# Shaping a nanobody against a Bacteroidota sorting domain

The target is a secretion system C-terminal sorting domain-containing protein from unclassified Bacteroidota, and the sequence used here may be just one domain of it. The binding site spans several β-strands and an adjoining loop, mixing hydrophobic side chains with polar and charged ones. Every structure and every verdict on binding below is computed, not measured.

Target sequence: MALSPNPALNVVKVLNAQEVERVVFYDTLGRKLASFTQDFETLEISNLPKGILLVEIGTLQGQTEIFKLLKI

Starting nanobody: QVKLEESGGGLVQAGRSLRLSCAASEHLGNYKAVGWFRQAPGKERESVAVIFVEFDLLSYADSVKGRFTISRDNAKKTLYLQMNSLKPEDTAVYYCAAMEGLFYPGDSWGQGTQVTVSS

Here is the predicted structure of the unmutated complex.
Amino acid sequence: MALSPNPALNVVKVLNAQEVERVVFYDTLGRKLASFTQDFETLEISNLPKGILLVEIGTLQGQTEIFKLLKI
Amino acid sequence: QVKLEESGGGLVQAGRSLRLSCAASEHLGNYKAVGWFRQAPGKERESVAVIFVEFDLLSYADSVKGRFTISRDNAKKTLYLQMNSLKPEDTAVYYCAAMEGLFYPGDSWGQGTQVTVSS
Repeated sequence: MALSPNPALNVVKVLNAQEVERVVFYDTLGRKLASFTQDFETLEISNLPKGILLVEIGTLQGQTEIFKLLKI
Repeated sequence: QVKLEESGGGLVQAGRSLRLSCAASEHLGNYKAVGWFRQAPGKERESVAVIFVEFDLLSYADSVKGRFTISRDNAKKTLYLQMNSLKPEDTAVYYCAAMEGLFYPGDSWGQGTQVTVSS
């Protein structure tokens, strides 16, 4: 799985998202900024703060991947 | 299940320094993130400093930037927090945590060490 684009302005998509059940955005201090359970090809993030965000992607099989995203 | 034990807290005058230690029963490199959190009376627990292991990324709360330094010694399974230029506002119970996911609360917390900064 991967996120595109990075850096991101307003929208992010999850590449190869067939098994994804959730995507959660955090700041680097652990505050949850947004959570998505559908539409993983068009995650709307324009309202999220600029800077480094941490993106947790959870799968239906219980696997978790963490990505670093630069929000601009 | 990792066991964590904080030490190094105490009563200090404002402007002085303390170094906190957190001894872990497992290698800290096994976790996605390790860090220090604090809770003042009547306040929510807040992040102070975190190492995101996979990214080699350090993060600090704005209130401690330039004064506190997080570090770890993997061979000793120990996490450190060097706290310089302490202020009364830093008074809190300080906890270390080892996190298998991002910021999950759970049994991966220590019991805490009290830091009290007097003016």

Residues are numbered sequentially along each chain, not by an antibody scheme. Each mutant is built on the best design so far, the current lead, and compared with it.

At the start, the binder's CDR3 lies against the target's Tyr26, Glu56 and their neighbours. CDR2 reaches from the target's loop at Thr28 across to its Leu54, Ile66 and Lys68. The binder's Lys32, in CDR1, also touches target Ile66, while its framework Ser47 hydrogen-bonds to the backbone of target Leu29.

## The CDR loops around the target's Glu56

The first swap, G101S, replaces a CDR3 glycine that only grazes the target's Glu56. Predicted binding gets better, and this mutant becomes the current lead. Ser101 hydrogen-bonds to Glu56, the backbone of binder Leu102 bonds to target Tyr26 and Glu56, and binder Lys32 gains a bond to target Thr64. Some packing is lost elsewhere, but a small hydroxyl donor suits a carboxylate, and giving up glycine may also steady the loop.

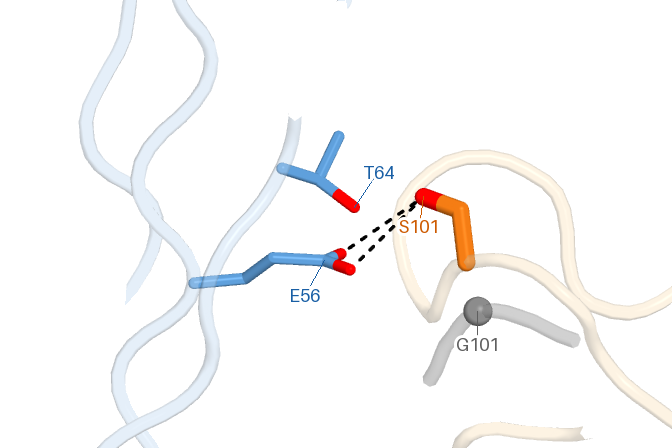
G101S is shown near the target's Glu56 and Thr64, with the old side chain in gray, the new one in orange and target residues in blue. Each close-up shows one of several predicted models, with close polar atoms joined by dashes; the text counts only contacts that most of the models share.

Next comes F103L. In the current lead, CDR3's Phe103 spreads over the target's Arg22, Val24, Glu56, Ile57, Gly58 and Thr64, with backbone hydrogen bonds to Tyr26 and Glu56. The modelled hold on the target is far looser, and the swap is dropped. Leucine keeps the backbone bonds but packs only against Val24 and Glu56. In this setting, the smaller side chain seems to leave too much of the patch uncovered.

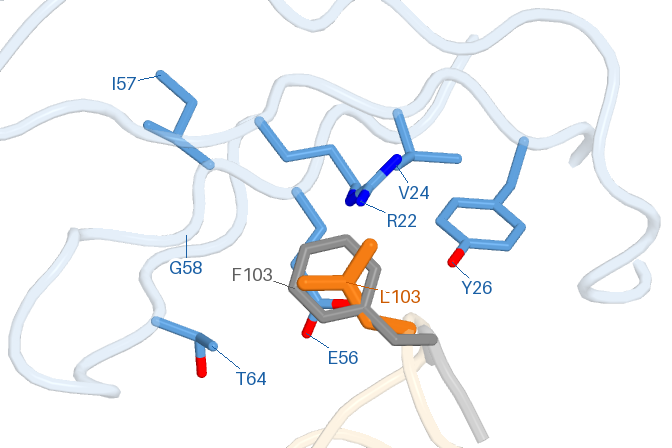
F103L is shown with target residues including Arg22, Val24, Glu56 and Thr64.

A33L enlarges a CDR1 alanine that has no steady contact with the target. It yields a binder predicted to be tighter, which takes over as the current lead. Leu33 itself merely brushes the target's Gly30. Binder Phe52 gains packing against target Ile66 as binder Leu102 loses it, and binder Ser59 loses its bond to the side chain of target Thr28. These contacts do not clearly explain the gain; the leucine may act indirectly, by repositioning neighbouring loops.

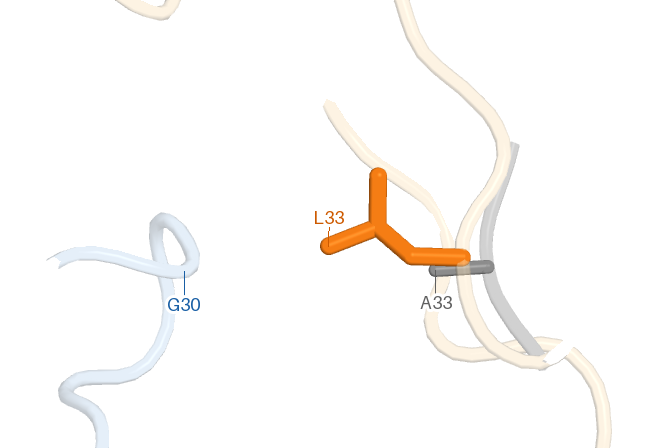
A33L is shown beside the target's Gly30.

The next mutant combines Y31F, F52W and F103L. CDR1's Tyr31 has no steady target contact, CDR2's Phe52 rests on the target's Thr28, Leu54 and Ile66, and Phe103 still covers the patch around target Val24. Together the swaps greatly boost predicted affinity, and all three enter the current lead.

Phe31 stays clear of the target. Trp52 keeps the old contacts, adds target Gly30 and hydrogen-bonds to the Thr28 backbone, as an indole can and a phenyl ring cannot. Leu103 packs against target Arg22, Val24 and Glu56, and binder Ser59 recovers its lost bond. Tryptophan is a plausible contributor, but no swap is isolated here. F103L, costly alone on an earlier lead, is at least accommodated in this company.

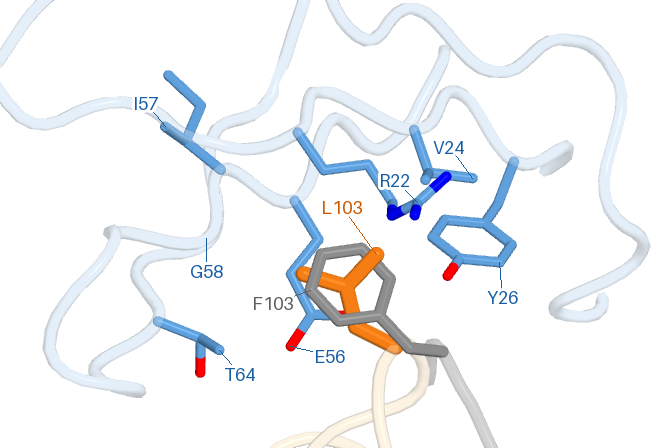
F103L is shown in this combined mutant with target residues including Arg22, Val24, Tyr26 and Glu56.

E54Q, Y104R and P105N follow as a group. The binder's Glu54, in CDR2, only skims target Ile66; in CDR3, Tyr104 leans on target Thr64 and Pro105 makes no steady contact. Computed binding afterwards is about the same, so the current lead stays. Gln54 still skims Ile66, Arg104 grazes target Gly62, and Asn105 finds no partner. These positions probably lie at the rim, where side-chain identity matters less.

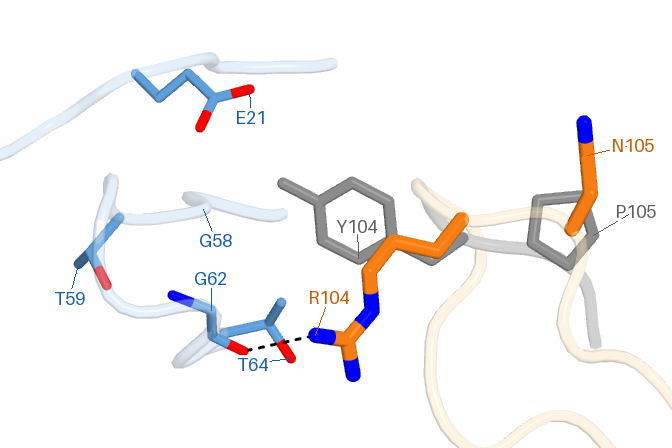
Y104R and P105N are shown near the target's Glu21, Gly58, Thr59, Gly62 and Thr64.

## The contact surface of CDR2 and CDR3

Another mutant carries F55Y, L102K and L103D. CDR2's Phe55 sits against the target's Leu54, Ile66, Phe67 and Lys68. Leu102 covers target Tyr26 and Gly30, Leu103 covers target Arg22, Val24 and Glu56, and both leucines bond to Glu56 through their backbones. With these swaps, the modelled association seems to deteriorate sharply, and none is kept.

Neither Lys102 nor Asp103 holds a steady contact, and binder Ser101 loses its bond to Glu56. Tyr55 bonds to the target's Ile66 backbone and binder Lys32 forms a salt bridge with Glu56, apparently without compensating. Charges are costly to bury, which may explain why this part of CDR3 disengages, though the swaps cannot be judged separately.

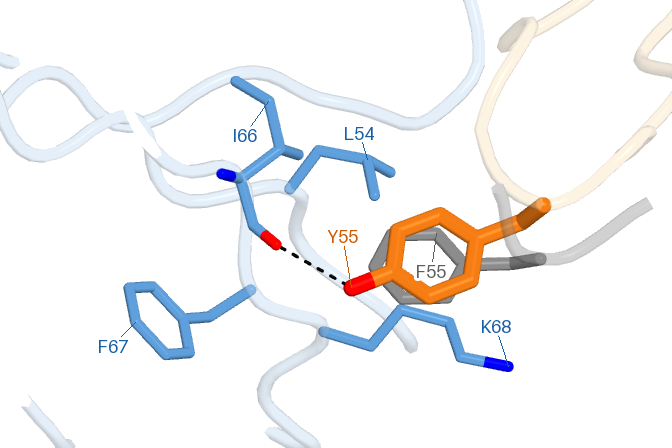
F55Y is shown against the target's Leu54, Ile66, Phe67 and Lys68.

S59R alters the CDR2 serine that nestles against the target's Thr28 and hydrogen-bonds to its backbone and side chain. Here predicted binding gets worse, so serine remains. Arg59 still touches Thr28 but no longer bonds to it, while binder Lys32 picks up a bond to the target's Thr64 backbone. Arginine has donors to spare, but they probably sit too far out to replace a short hydroxyl.

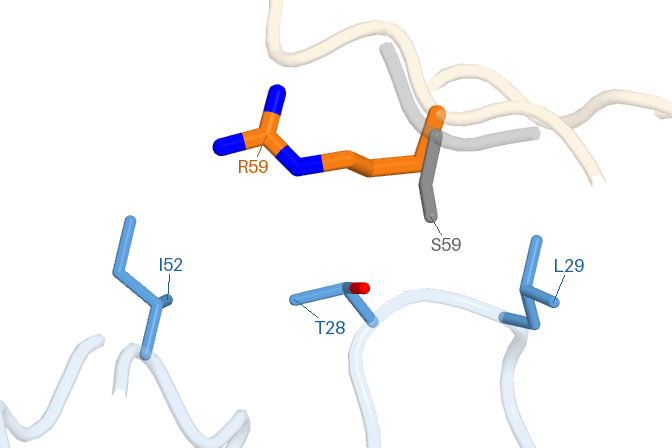
S59R is shown near the target's Thr28, Leu29 and Ile52.

Y104R now appears alone, replacing the CDR3 ring that rests on target Thr64. The computed hold is neither appreciably tighter nor looser, and the current lead is unchanged. Arg104 has no steady target contact. As in the earlier combination, the tyrosine's packing seems dispensable.

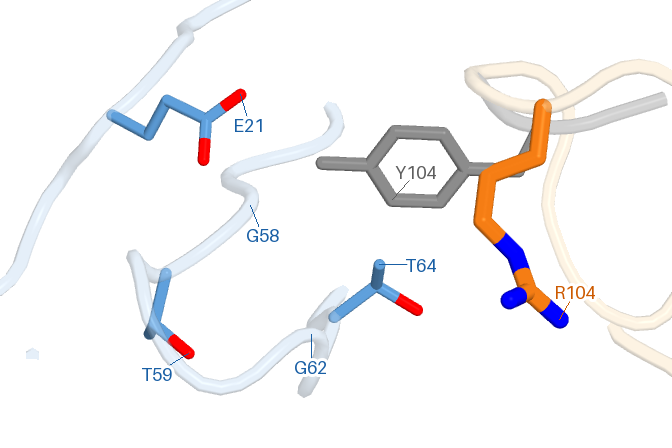
Y104R is shown with the target's Glu21, Gly58, Thr59, Gly62 and Thr64.

F55Y returns alongside L57V and S101Y. Phe55 occupies the patch around target Ile66, CDR2's Leu57 lightly touches the target's Thr28, Ile52, Leu54 and Lys68, and Ser101 bonds to target Glu56. The combination yields a far looser binder in the prediction and is set aside. The mutant cannot be placed on the target with confidence, so no new contacts can be read. A tyrosine might crowd the space that suits Ser101, but that is conjecture.

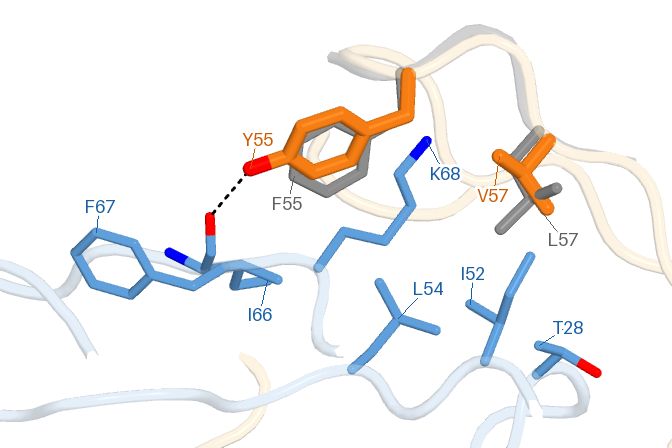
F55Y and L57V are shown with the target's Thr28, Ile52, Leu54, Ile66, Phe67 and Lys68.

The following mutant joins F55Y to S59V and L102V, changing the ring on target Ile66, the serine bonded to target Thr28 and the leucine over target Tyr26 and Gly30. These swaps severely compromise predicted affinity and are discarded. Tyr55 retains its packing and bonds to the target's backbone at Ile66 and Lys68. However, Val59 touches target Thr28 and Leu29 without hydrogen bonding, Val102 no longer reaches Gly30, and binder Lys32 loses packing on target Thr64 and Glu65. The losses may outweigh the new bonds, whose own worth remains unknown.

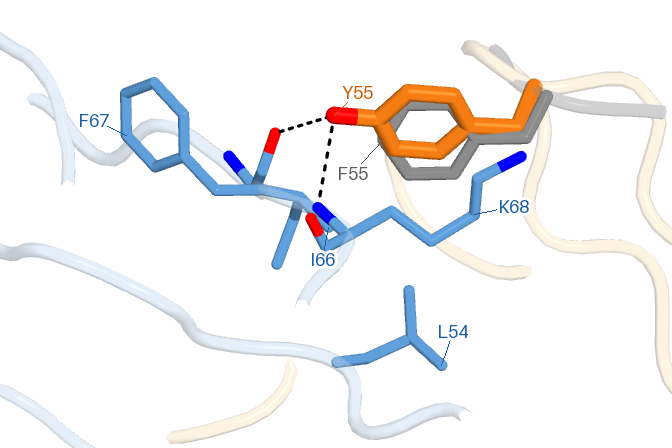
F55Y is shown in this combination beside the target's Leu54, Ile66, Phe67 and Lys68.

## The rim and the centre of the interface

G29D changes a glycine in the binder's CDR1 that has no steady target contact. Predicted binding is essentially the same, and the swap is not adopted. Asp29 makes no steady contact either, so its charge presumably faces solvent.

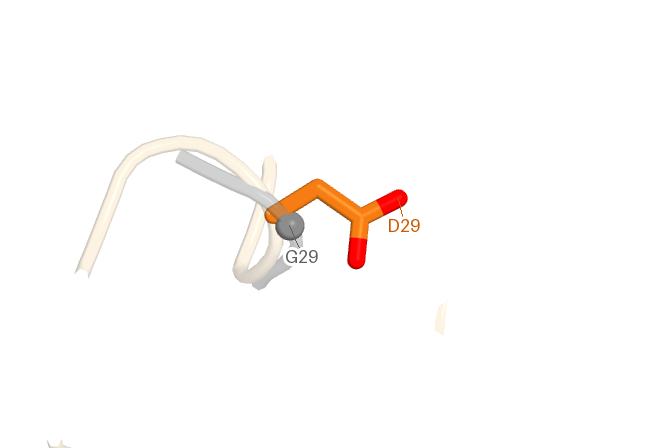
G29D is shown with no target residue close enough to be drawn.

S59P, E100D and L102Y are then made together. Ser59 bonds to target Thr28, CDR3's Glu100 just brushes target Thr64, and Leu102 lies over target Tyr26 and Gly30. The computed association seems to deteriorate greatly, leaving the current lead in place. Pro59 packs against target Thr28 and Leu29 but has no hydrogen to donate. Asp100 loses touch with the target, and Tyr102 keeps Tyr26 and its backbone bond to Glu56 but not Gly30. The changes at 59 and 102 are the likelier causes, though neither is isolated.

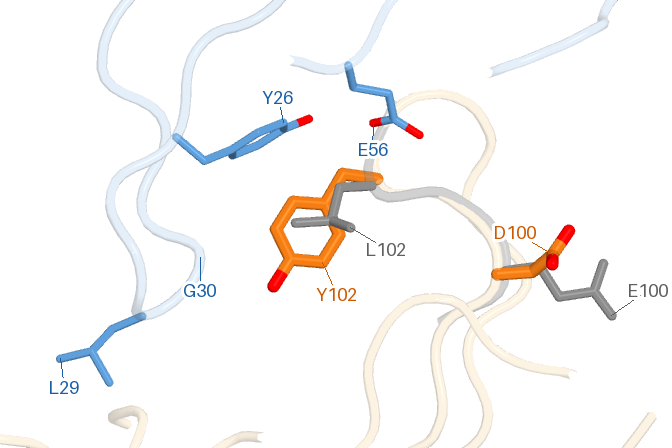
L102Y and E100D are shown with the target's Tyr26, Leu29, Gly30 and Glu56.

S59M replaces only the serine bonded to the target's Thr28. Predicted binding gets much worse, and the mutant is set aside. Met59 touches Thr28 without bonding to it, and binder Leu102 loses contact with target Gly30. Arginine, valine, proline and methionine all forfeit the serine's hydrogen bonding, which suggests that this spot calls for a compact polar group.

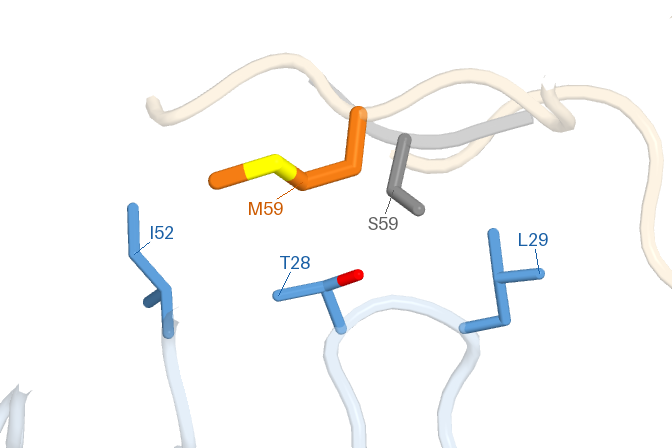
S59M is shown beside the target's Thr28, Leu29 and Ile52.

F55D, L102F and L103Y change the ring on the target's Leu54 and Ile66, together with the leucines over its Tyr26 and Val24. The modelled hold is far looser, and none of the swaps is retained. Asp55 forms a salt bridge with target Lys68 but gives up the ring's packing. Phe102 extends to target Leu54, Tyr103 packs against target Arg22 and Val24, and binder Lys32 loses its contacts with target Thr64 and Glu65. An exposed ion pair may be a poor trade for hydrophobic burial, although the larger CDR3 residues could also be responsible.

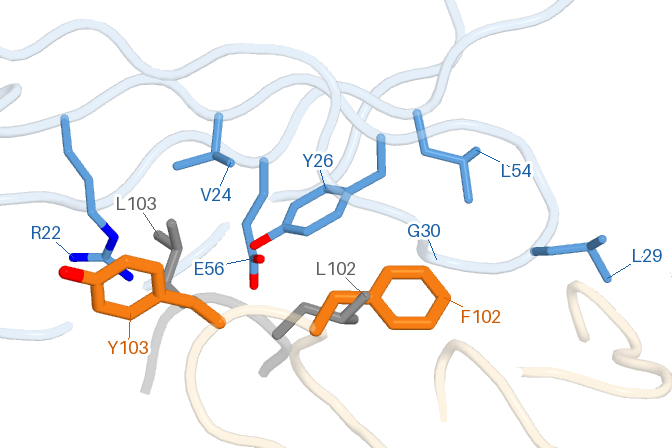
L102F and L103Y are shown with target residues including Arg22, Val24, Tyr26, Leu54 and Glu56.

L102F on its own replaces the leucine that covers target Tyr26 and Gly30 and bonds through its backbone to Glu56. It yields a binder expected to be much looser, so leucine stays. Phe102 preserves those contacts, and binder Trp52 even gains packing against Tyr26, so the contacts do not account for the result. Since lysine, valine and tyrosine also appear here only in poorer mutants, the site may favor leucine's particular shape.

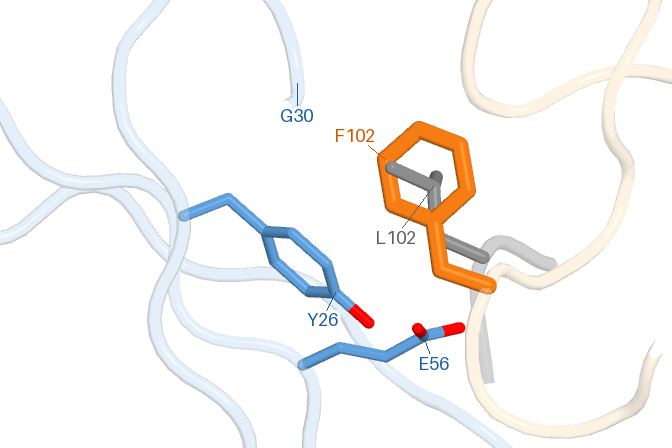
L102F is shown against the target's Tyr26, Gly30 and Glu56.

## CDR1 and CDR2 along the target's Thr64 to Ile66

K32F replaces the CDR1 lysine that lies along the target's Thr64, Glu65 and Ile66 and hydrogen-bonds to Thr64. The swap compromises predicted affinity and is not carried forward. Phe32 packs against the same residues, and binder Tyr104 gains contact with target Gly62, but the hydrogen bond disappears. Lysine probably fits because it offers both a hydrocarbon stem and a polar, positive tip near the target's acidic residues.

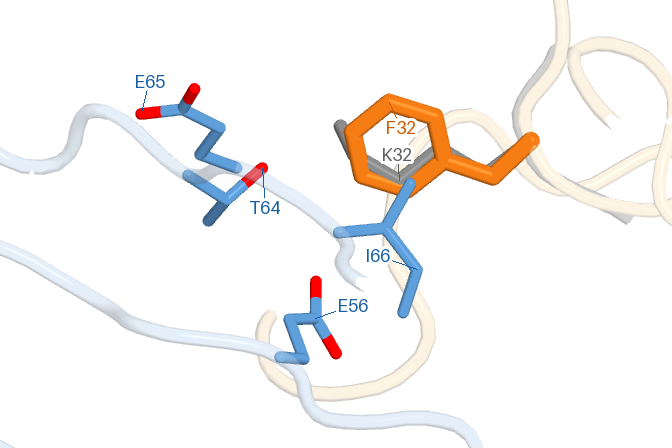
K32F is shown with the target's Glu56, Thr64, Glu65 and Ile66.

E54M changes the binder's CDR2 glutamate that skims target Ile66. Computed binding is about the same, and the current lead stands. Met54 makes similarly faint contact. Glutamate, glutamine and methionine all seem acceptable, as expected for a largely exposed position.

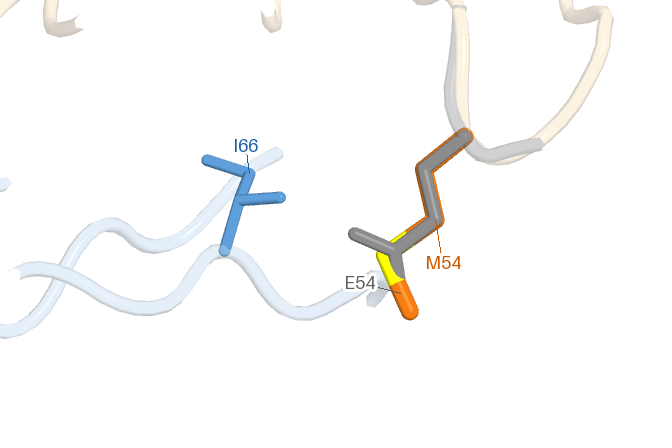
E54M is shown beside the target's Ile66.

## What the target asks of a binder

The best design overall carries Y31F, A33L, F52W, G101S and F103L. It is predicted to bind far better than the starting nanobody, with a confidently modelled interface.

Final nanobody: QVKLEESGGGLVQAGRSLRLSCAASEHLGNFKLVGWFRQAPGKERESVAVIWVEFDLLSYADSVKGRFTISRDNAKKTLYLQMNSLKPEDTAVYYCAAMESLLYPGDSWGQGTQVTVSS

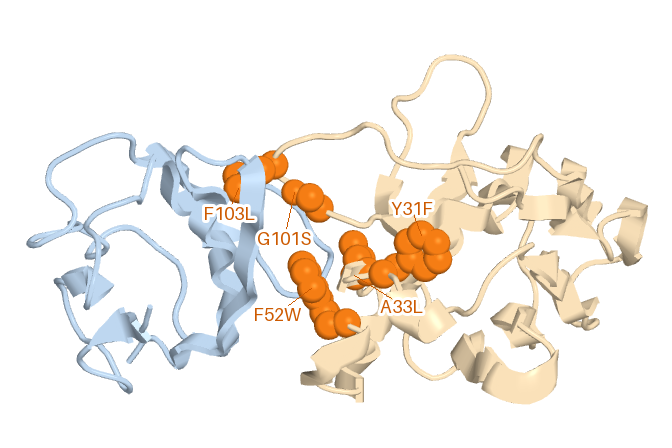
The final complex is shown with the target in pale blue, the binder in pale orange and the side chains that differ from the start as orange spheres.

The predictions favor hydrophobic cover for the target's strands, secured by well-placed hydrogen bonds. In CDR3, that means a small donor, Ser101, for target Glu56, and leucine at 102 over target Tyr26 and Gly30. Position 103 covers target Val24 with a hydrophobic side chain whose best size appears to depend on the rest of the binder.

In CDR2, the favored design places Trp52 and Phe55 over the target's Leu54 and Ile66, although neither position is tested alone. The target's loop offers hydrogen-bond partners at Thr28, for binder Trp52 and Ser59, and at Leu29, for binder Ser47. In CDR1, Lys32 supplies packing and a bond to target Thr64, while Leu33 seems to help indirectly. Binder positions 29, 54, 104 and 105 tolerate the swaps tried, without gain.

The predictions argue against long or nonpolar residues at binder position 59 and against phenylalanine at 32 or 102. Less directly, they discourage charges at 55, 102 and 103 and bulk at 101. An added hydrogen bond or salt bridge offers no assurance of better predicted binding when the same mutant gives up contacts at the centre of the interface.